# Nanobody variants against a Porphyromonas DUF4248 domain-containing protein

Target, DUF4248 domain-containing protein from Porphyromonas: MSELQFFKMVSPKGVRDTGVIPDKLPPLPEVLARNQGVKSTACLYFPDISPKSASRALRREIAGYPKLRTALEEVNWHPRKRSFTTLQLQLIVHYMGQPL

Starting nanobody (numbered sequentially, with no antibody scheme): QVQLQESGGGVVGPGGSLRLACAFSGRTSRVRVVAWFRQTPGEERDFVAAIDLYFGDRSYGDFVEGRFTITRDNAKNTVNLQMNFLKPEDTADYYCAAKRFWSRNSEFAYWGQGTQVTVSS

In silico complex, binder last:
């Protein structure tokens, strides 16, 4: 587990990225645009557990992914917020992939 | 669900090579990171290698020392581990594992049944 995270943190590939906000982001998928709450978003990423547990799981995933956490902080999201702006959700999709 | 199936294990002499494959099926969109672990009886699992299927980053355990290469077969839902210059200490059961998210806080949720690699003179 931790070795992959360590490699990503010190990898030359990771160092070559000069910023955490991409120049362009794709349009927000419709399934996420319907309700931009953290809990609603989390339920799409973690559909098999309760909404409260899903919200905690999503926050844990953000906290454990330094590039995503830094990107969200730069665009004014923090863990106590209960919703995402469209840009914040686009960053989540960029780093975490589609919720499916 | 995601199912993982290892193949390619066997018996080989010191200095030999083997190529392990991990085929994954089911909800393959849920497969983000694929890793190999190994285990000898009575010991904890050791990390061997991992690949992030989304961004392509790779990682190896220190004992690999450049001898193994993890790759993805884009035409198939398969991740391969090329193992060269094998040593008797590489003898172990090799397990494929997968997880949905990159985060260091996520756990490997999906595991194969393992494939035995034996390096003997």
């Amino acid at each position: 587990m931790s070795e992959l995270q360590f490699f990503k943190m010190v990898s030359p590939k990771g160092v070559r990225d000069t910023g955490v906000i991409p120049d362009k982001l794709p349009p927000l998928p419709e399934v996420l645009a319907r309700n931009q709450g953290v809990k609603s978003t989390a339920c799409l990423y973690f559909p098999d557990i309760s909404p409260k547990s899903a919200s905690r799981a999503l926050r844990r995933e953000i906290a454990g992914y330094p590039k995503l956490r830094t990107a969200l902080e730069e665009v004014n999201w923090h863990p106590r917020k209960r919703s995402f702006t469209t840009l914040q959700l686009q960053l989540i999709v960029h780093y975490m992939g589609q919720p499916l | 669900q995601v199912q993982l199936q290892e193949s390619g294990g066997g018996v080989v002499g010191p200095g030999g090579s083997l190529r392990l494959a991990c085929a994954f099926s089911g909800r393959t969109s849920r497969v983000r990171v694929v890793a190999w672990f190994r285990q000898t009886p009575g010991e904890e699992r050791d990390f061997v290698a991992a690949i992030d299927l989304y961004f392509g980053d790779r990682s190896y355990g220190d004992f690999v020392e450049g001898r193994f290469t993890i790759t993805r077969d884009n035409a198939k839902n398969t991740v391969n581990l090329q193992m060269n210059f094998l040593k008797p200490e590489d003898t172990a059961d090799y397990y494929c594992a997968a997880k949905r998210f990159w985060s260091r806080n996520s756990e490997f949720a999906y595991w194969g049944q393992g494939t035995q690699v034996t390096v003997s003179s």

Nothing here was measured; every structure and every effect on binding is a prediction.

1. Once F101L was introduced, the predicted interaction weakened relative to the baseline, the starting nanobody. In CDR3, F101 had rested against target Y45, F46, E61 and M96, whereas the leucine variant could not be placed reliably. Leucine is hydrophobic but smaller and not flat, so this partly aromatic patch probably suited a ring better.

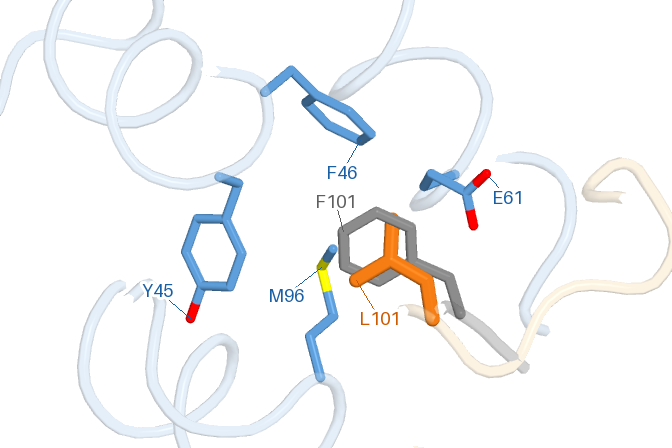
F101L beside target Y45, F46, E61 and M96, with the old side chain gray, the new one orange and target residues blue. In every panel, a dashed line is a polar contact in that particular model; some don't hold up in repeat predictions, and the text doesn't count them.

2. Variant K99Q/N105Q gave a predicted loss of affinity. Both sites lie in CDR3: K99 had no lasting target contact, while N105 lay against helical target R60 and hydrogen-bonded with it. No dependable binding mode emerged. The longer glutamine at 105 may have misplaced the amide, but either mutation could have been responsible.

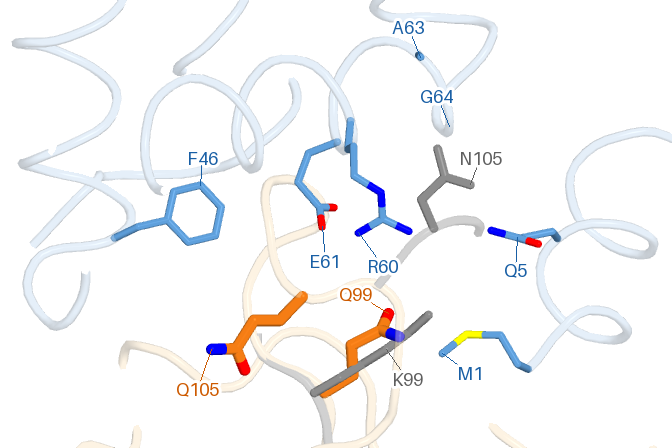
K99Q/N105Q overlaid on the baseline pose, near target R60, E61, A63 and G64.

3. Predicted binding under R100L/F101M was impaired, and the placement became uncertain. Binder R100 had hydrogen-bonded to the backbone of target Y45 and P99, which a leucine side chain cannot do. Methionine also replaced the neighboring ring with a flexible chain, so both changes plausibly contributed.

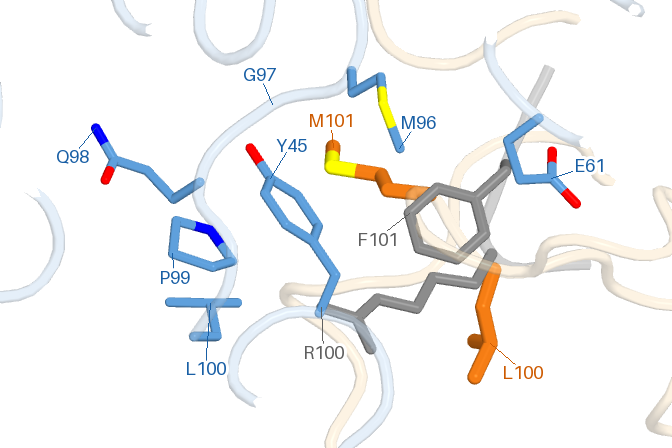
R100L/F101M overlaid on the baseline pose, near target Y45, E61, M96 and P99.

4. The R30N variant was predicted to bind less tightly than the baseline. R30, in CDR1, had only grazed target P47, yet with the shorter, neutral asparagine the complex was poorly defined. So marginal a contact did not explain the loss.

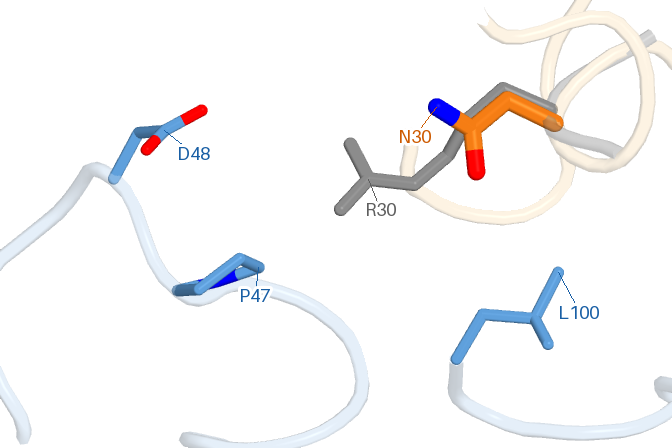
R30N overlaid on the baseline pose, near target P47, D48 and L100.

5. With S59E/R100M, modelled binding was looser. S59, in CDR2, had made no persistent contact, while methionine at 100 kept much of arginine's length without its hydrogen-bond donors. Losing the bonds to target Y45 and P99 was a plausible cause, although the added acid may also have mattered and no trustworthy geometry was available.

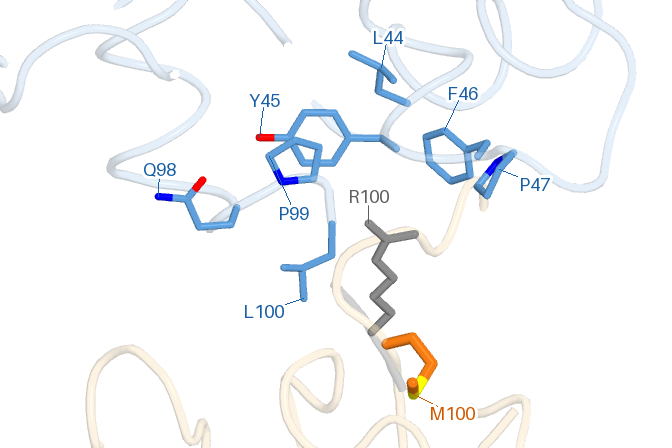
R100M overlaid on the baseline pose, near target Y45, F46 and P99.

6. Once K99I was introduced, the computed interaction weakened and the nanobody's position was unresolved. K99 had not engaged the target consistently, so contacts offered no explanation. A β-branched residue at the base of CDR3 may have altered the loop's shape.

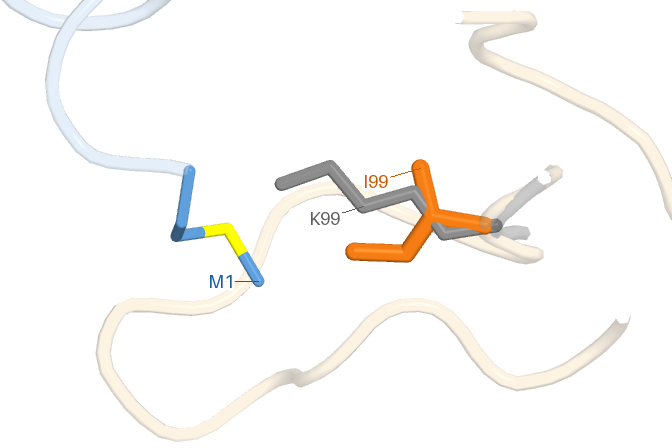
K99I overlaid on the baseline pose, with target M1.

7. Variant G56N/D57S showed a predicted drop in affinity, without a reliable placement. Neither CDR2 residue had held a stable target contact. The pair removed a flexible glycine and a negative charge, but the contacts did not reveal whether either mattered.

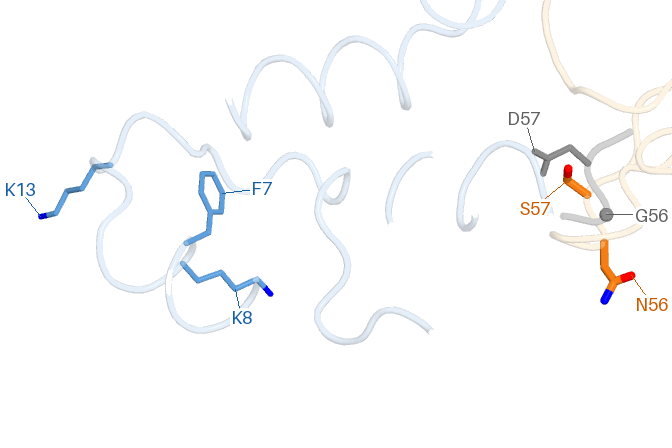
G56N/D57S with target F7, K8 and K13.

8. Predicted binding under G56L was roughly preserved, and the baseline was kept. Leucine, like glycine, made no regular contact, although the nanobody shifted and its Y54 lost a hydrogen bond to the backbone of target H94. Glycine was evidently dispensable here, hinting that variant 7 had suffered from D57S or from asparagine specifically.

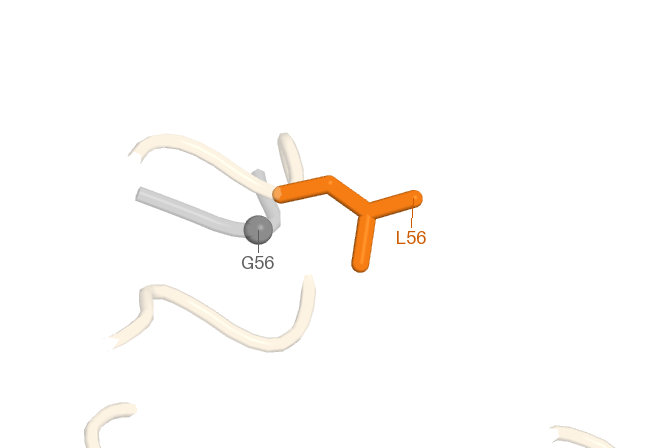
G56L, with no target residue close enough to be drawn.

9. The Y54R/N105F variant was predicted to bind more tightly and became the baseline. In CDR2, Y54 had bonded to the backbone of target H94 and leaned on G97; R54 bonded to the backbones of V93 and H94, near a helix end where exposed carbonyls can suit arginine. F105 kept a main-chain bond to target R60 and spread across R60, A63 and G64, whose small side chains probably left room for a ring. As the nanobody shifted, its S106 gained a hydrogen bond to target E61, and its S103 lost those to the E61 and G64 backbone. Neither mutation could be credited alone.

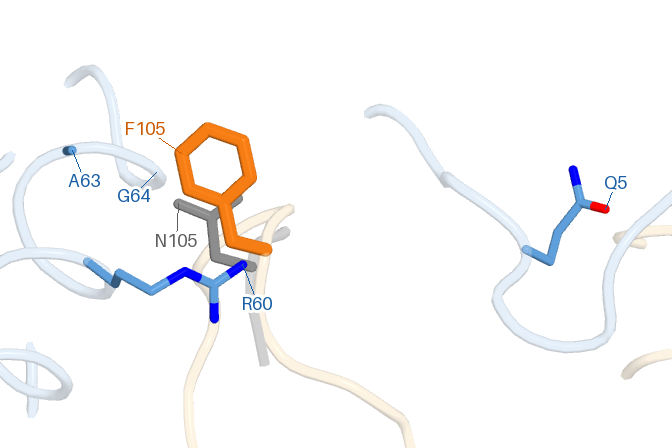
N105F with target Q5, R60, A63 and G64.

10. With S59E/F101V, modelled binding was far looser and no clear arrangement was found. Binder S59 had by now been hydrogen-bonding to the backbone of target K8, where a long acid may have fitted badly. Valine was probably too small to replace F101 against target Y45, F46, E61 and M96, consistent with variant 1.

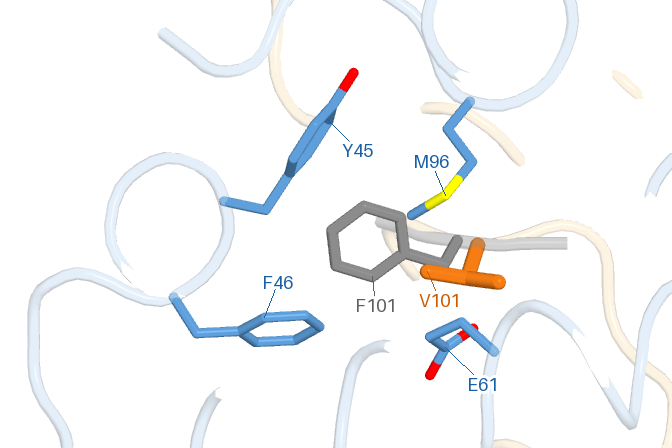
F101V overlaid on the baseline pose, near target Y45, F46, E61 and M96.

11. Once R32Y/D52I was introduced, the predicted interaction weakened sharply. R32, in CDR1, had hydrogen-bonded to target Y65 and the backbone of Y95, while D52, in CDR2, only brushed Y65. Rigid tyrosine was unlikely to reproduce arginine's bridge, and isoleucine removed an adjacent charge. The complex was too uncertain to distinguish these effects.

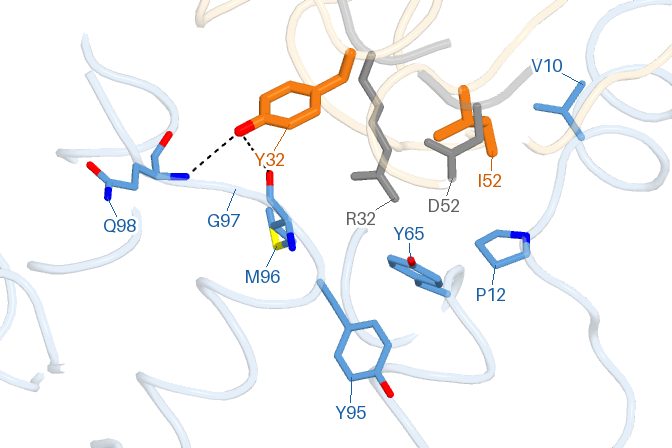
R32Y/D52I with target Y65, Y95 and M96.

12. Variant R54K/R100G gave a large predicted loss of affinity and an unsettled placement. Lysine kept the charge of R54 but lacked the forked group that had reached target V93 and H94. Glycine removed the side chain bonded to the backbone of target Y45 and may have loosened CDR3. Either could have been costly.

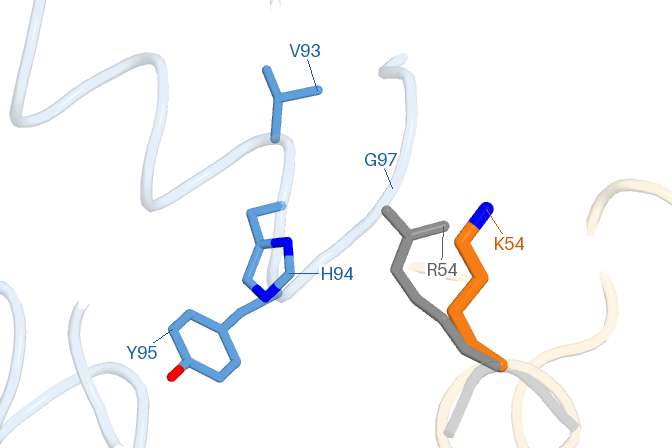
R54K overlaid on the baseline pose, near target V93, H94, Y95 and G97.

13. Predicted binding under R100F/E107R was severely impaired, leaving no credible orientation. Phenylalanine could not donate the hydrogen bond that R100 had made to the backbone of target Y45. E107, also in CDR3, had lacked a consistent contact, but its charge reversal could have contributed.

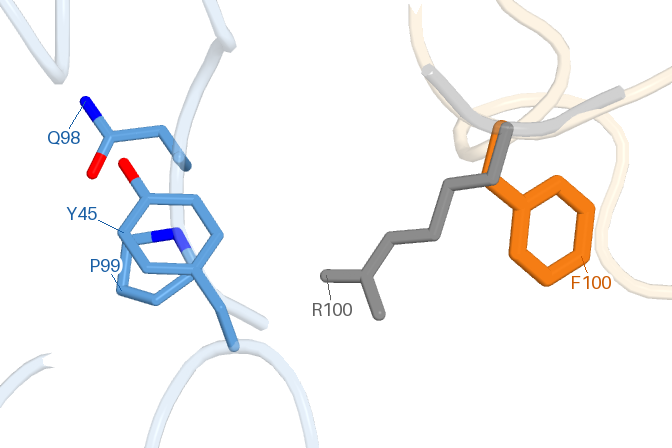
R100F overlaid on the baseline pose, near target Y45, Q98 and P99.

14. The R100G/S106L variant was predicted to bind much less tightly than the baseline, with its position in doubt. It removed the side chains through which binder R100 had bonded to target Y45 and binder S106 to target E61. Arginine's loss recalled variant 12, though leucine beside an acid may have added a penalty.

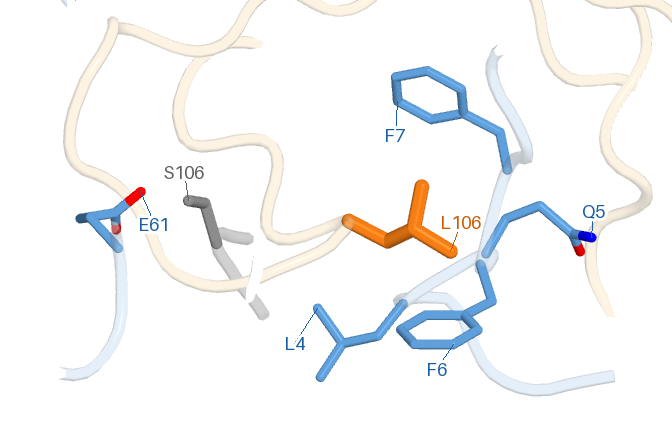
S106L overlaid on the baseline pose, near target L4, Q5, F6, F7 and E61.

15. With R32V/S59F, modelled binding was looser. V32 only skimmed target M96, where arginine had bonded to Y65 and Y95, and F59 traded a hydrogen bond to target K8 for contact with V10. The nanobody shifted: its F37, F47 and W102 met target S2, M9 and V10 respectively, while W102 left target F7 and S106 released target E61. The new packing apparently did not repay these losses.

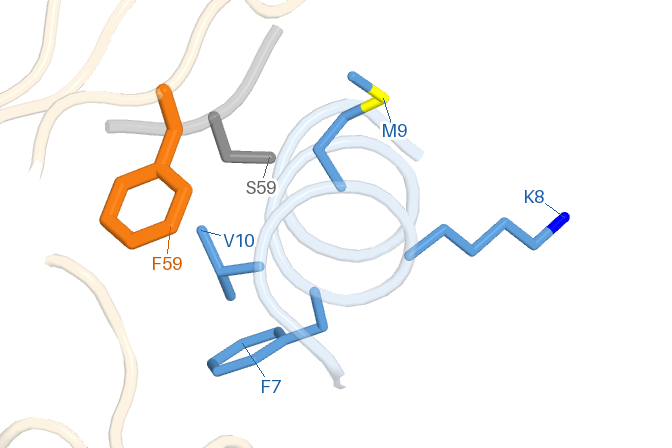
S59F with target F7, K8, M9 and V10.

16. Once R104D was introduced, the predicted interaction strengthened, and the mutation entered the baseline. This CDR3 position kept its main-chain hydrogen bond with target G64, while its packing moved from G64 to L4. Binder S59 gained contact with target F7 and binder W102 with target P66, although S106 lost its bond to target E61. A short acid may have suited the region around target R60 and K67 better than arginine, but no new salt bridge supported that idea.

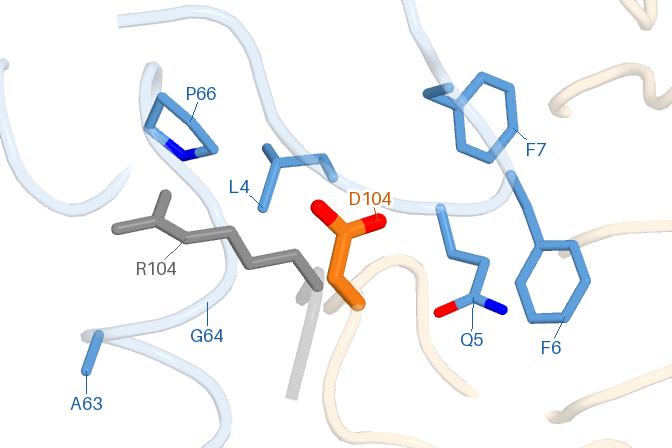
R104D with target L4, F7, G64 and P66.

17. Variant R58T/W102A gave a predicted affinity gain and was carried forward. In CDR2, R58 had made no sustained contact, whereas T58, a residue that favors extended backbone, formed a main-chain hydrogen bond with target V10. W102 had touched target F7, Y65 and P66; alanine kept only Y65. Binder framework residues F37 and F47 met target Q5, and F47 exchanged target F6 for F7, while binder V33 left F7 and binder S59 lost a bond to the F6 backbone. Removing tryptophan may have let the target's N-terminal segment settle against the framework, though neither mutation was tested alone.

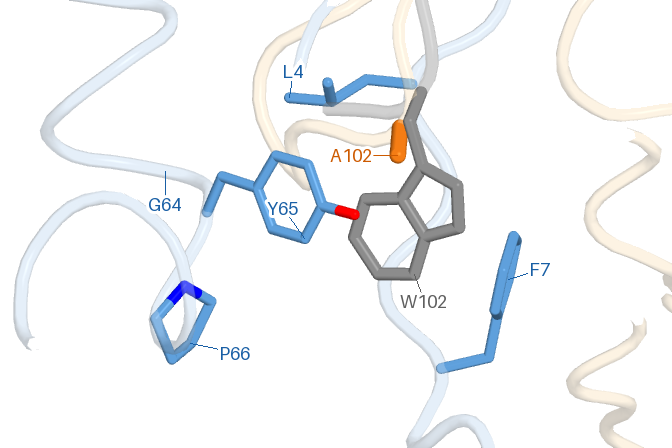
W102A with target L4, F7, G64, Y65 and P66.

18. Predicted binding under F108K was impaired. F108, late in CDR3, had lain against target Q5 and F7 and shared a main-chain hydrogen bond with E3; lysine held none of these. The nanobody shifted and its S106 regained target E61, but framework F37 and F47 lost their hold on target Q5 and F7. The ring had probably helped seat that segment.

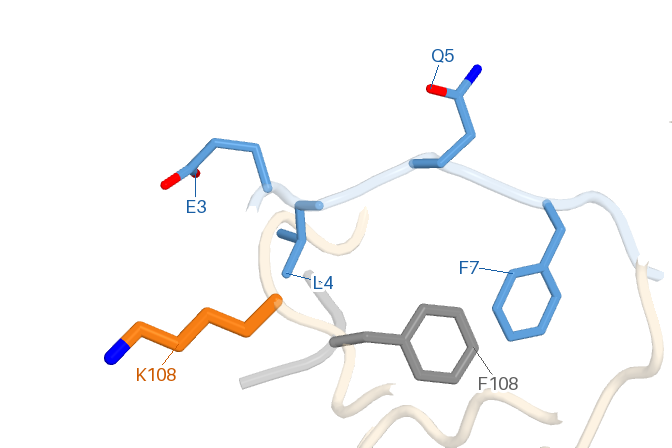
F108K with target E3, L4, Q5 and F7.

19. The A50F/F55I variant was predicted to bind far less tightly than the baseline. In CDR2, A50 had touched target F7, and F55 had rested on target H94 and Y95. Neither replacement kept a stable contact, and the shifted nanobody lost its framework contacts with target Q5 and F7. Phenylalanine may have crowded the space for F7, while isoleucine offered no flat face to H94 and Y95; their shares were unresolved.

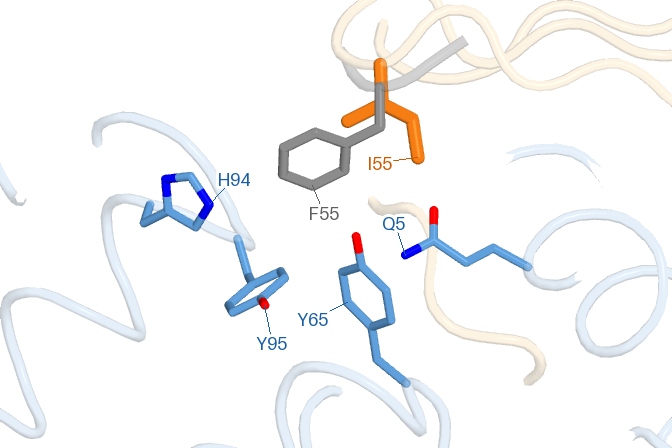
F55I with target Q5, Y65, H94 and Y95.

The best design was variant 17, carrying Y54R/R58T/W102A/R104D/N105F. It was predicted to bind far better than the starting nanobody, with a confidently modelled interface.

Final sequence: QVQLQESGGGVVGPGGSLRLACAFSGRTSRVRVVAWFRQTPGEERDFVAAIDLRFGDTSYGDFVEGRFTITRDNAKNTVNLQMNFLKPEDTADYYCAAKRFASDFSEFAYWGQGTQVTVSS

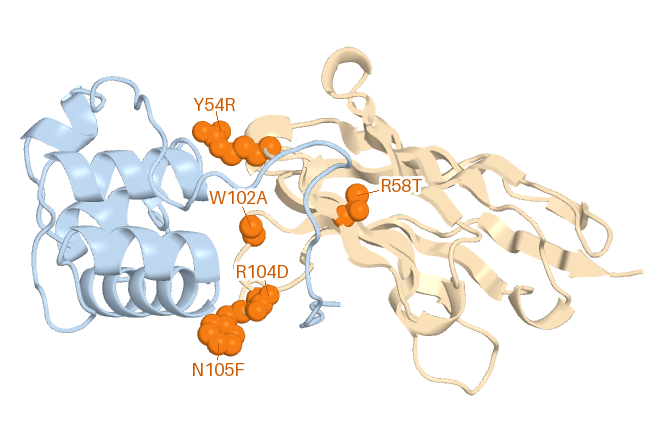
The whole final complex, with the target pale blue, the binder pale orange and side chains that differ from the start as orange spheres.

On the target's helical surface, the predictions favored an aromatic ring at binder 101, against target Y45, F46, E61 and M96. They also favored designs with rings at 105, over target R60, A63 and G64, and at 55, against target H94 and Y95. Arginines at binder 32, 54 and 100 supplied hydrogen bonds to the backbone of target Y95, H94, and Y45 and P99 respectively, although these positions were only ever changed alongside others. Aspartate was preferred to arginine at binder 104, beside target G64.

Along the target's N-terminal segment, the predictions favored a ring at binder 108, which joined framework F37 and F47 around target Q5 and F7. The best design left room there with alanines at 50 and 102. Binder T58 and S59 hydrogen-bonded to the backbone of target V10 and K8, and binder D57 formed a salt bridge with target K67.

The predictions argued against aliphatic replacements for F101, a lysine at 108, and combinations that removed the anchoring arginines or put bulk at 50 or 59. They also favored keeping binder R30 and K99, whose replacement weakened modelled binding despite little or no direct contact.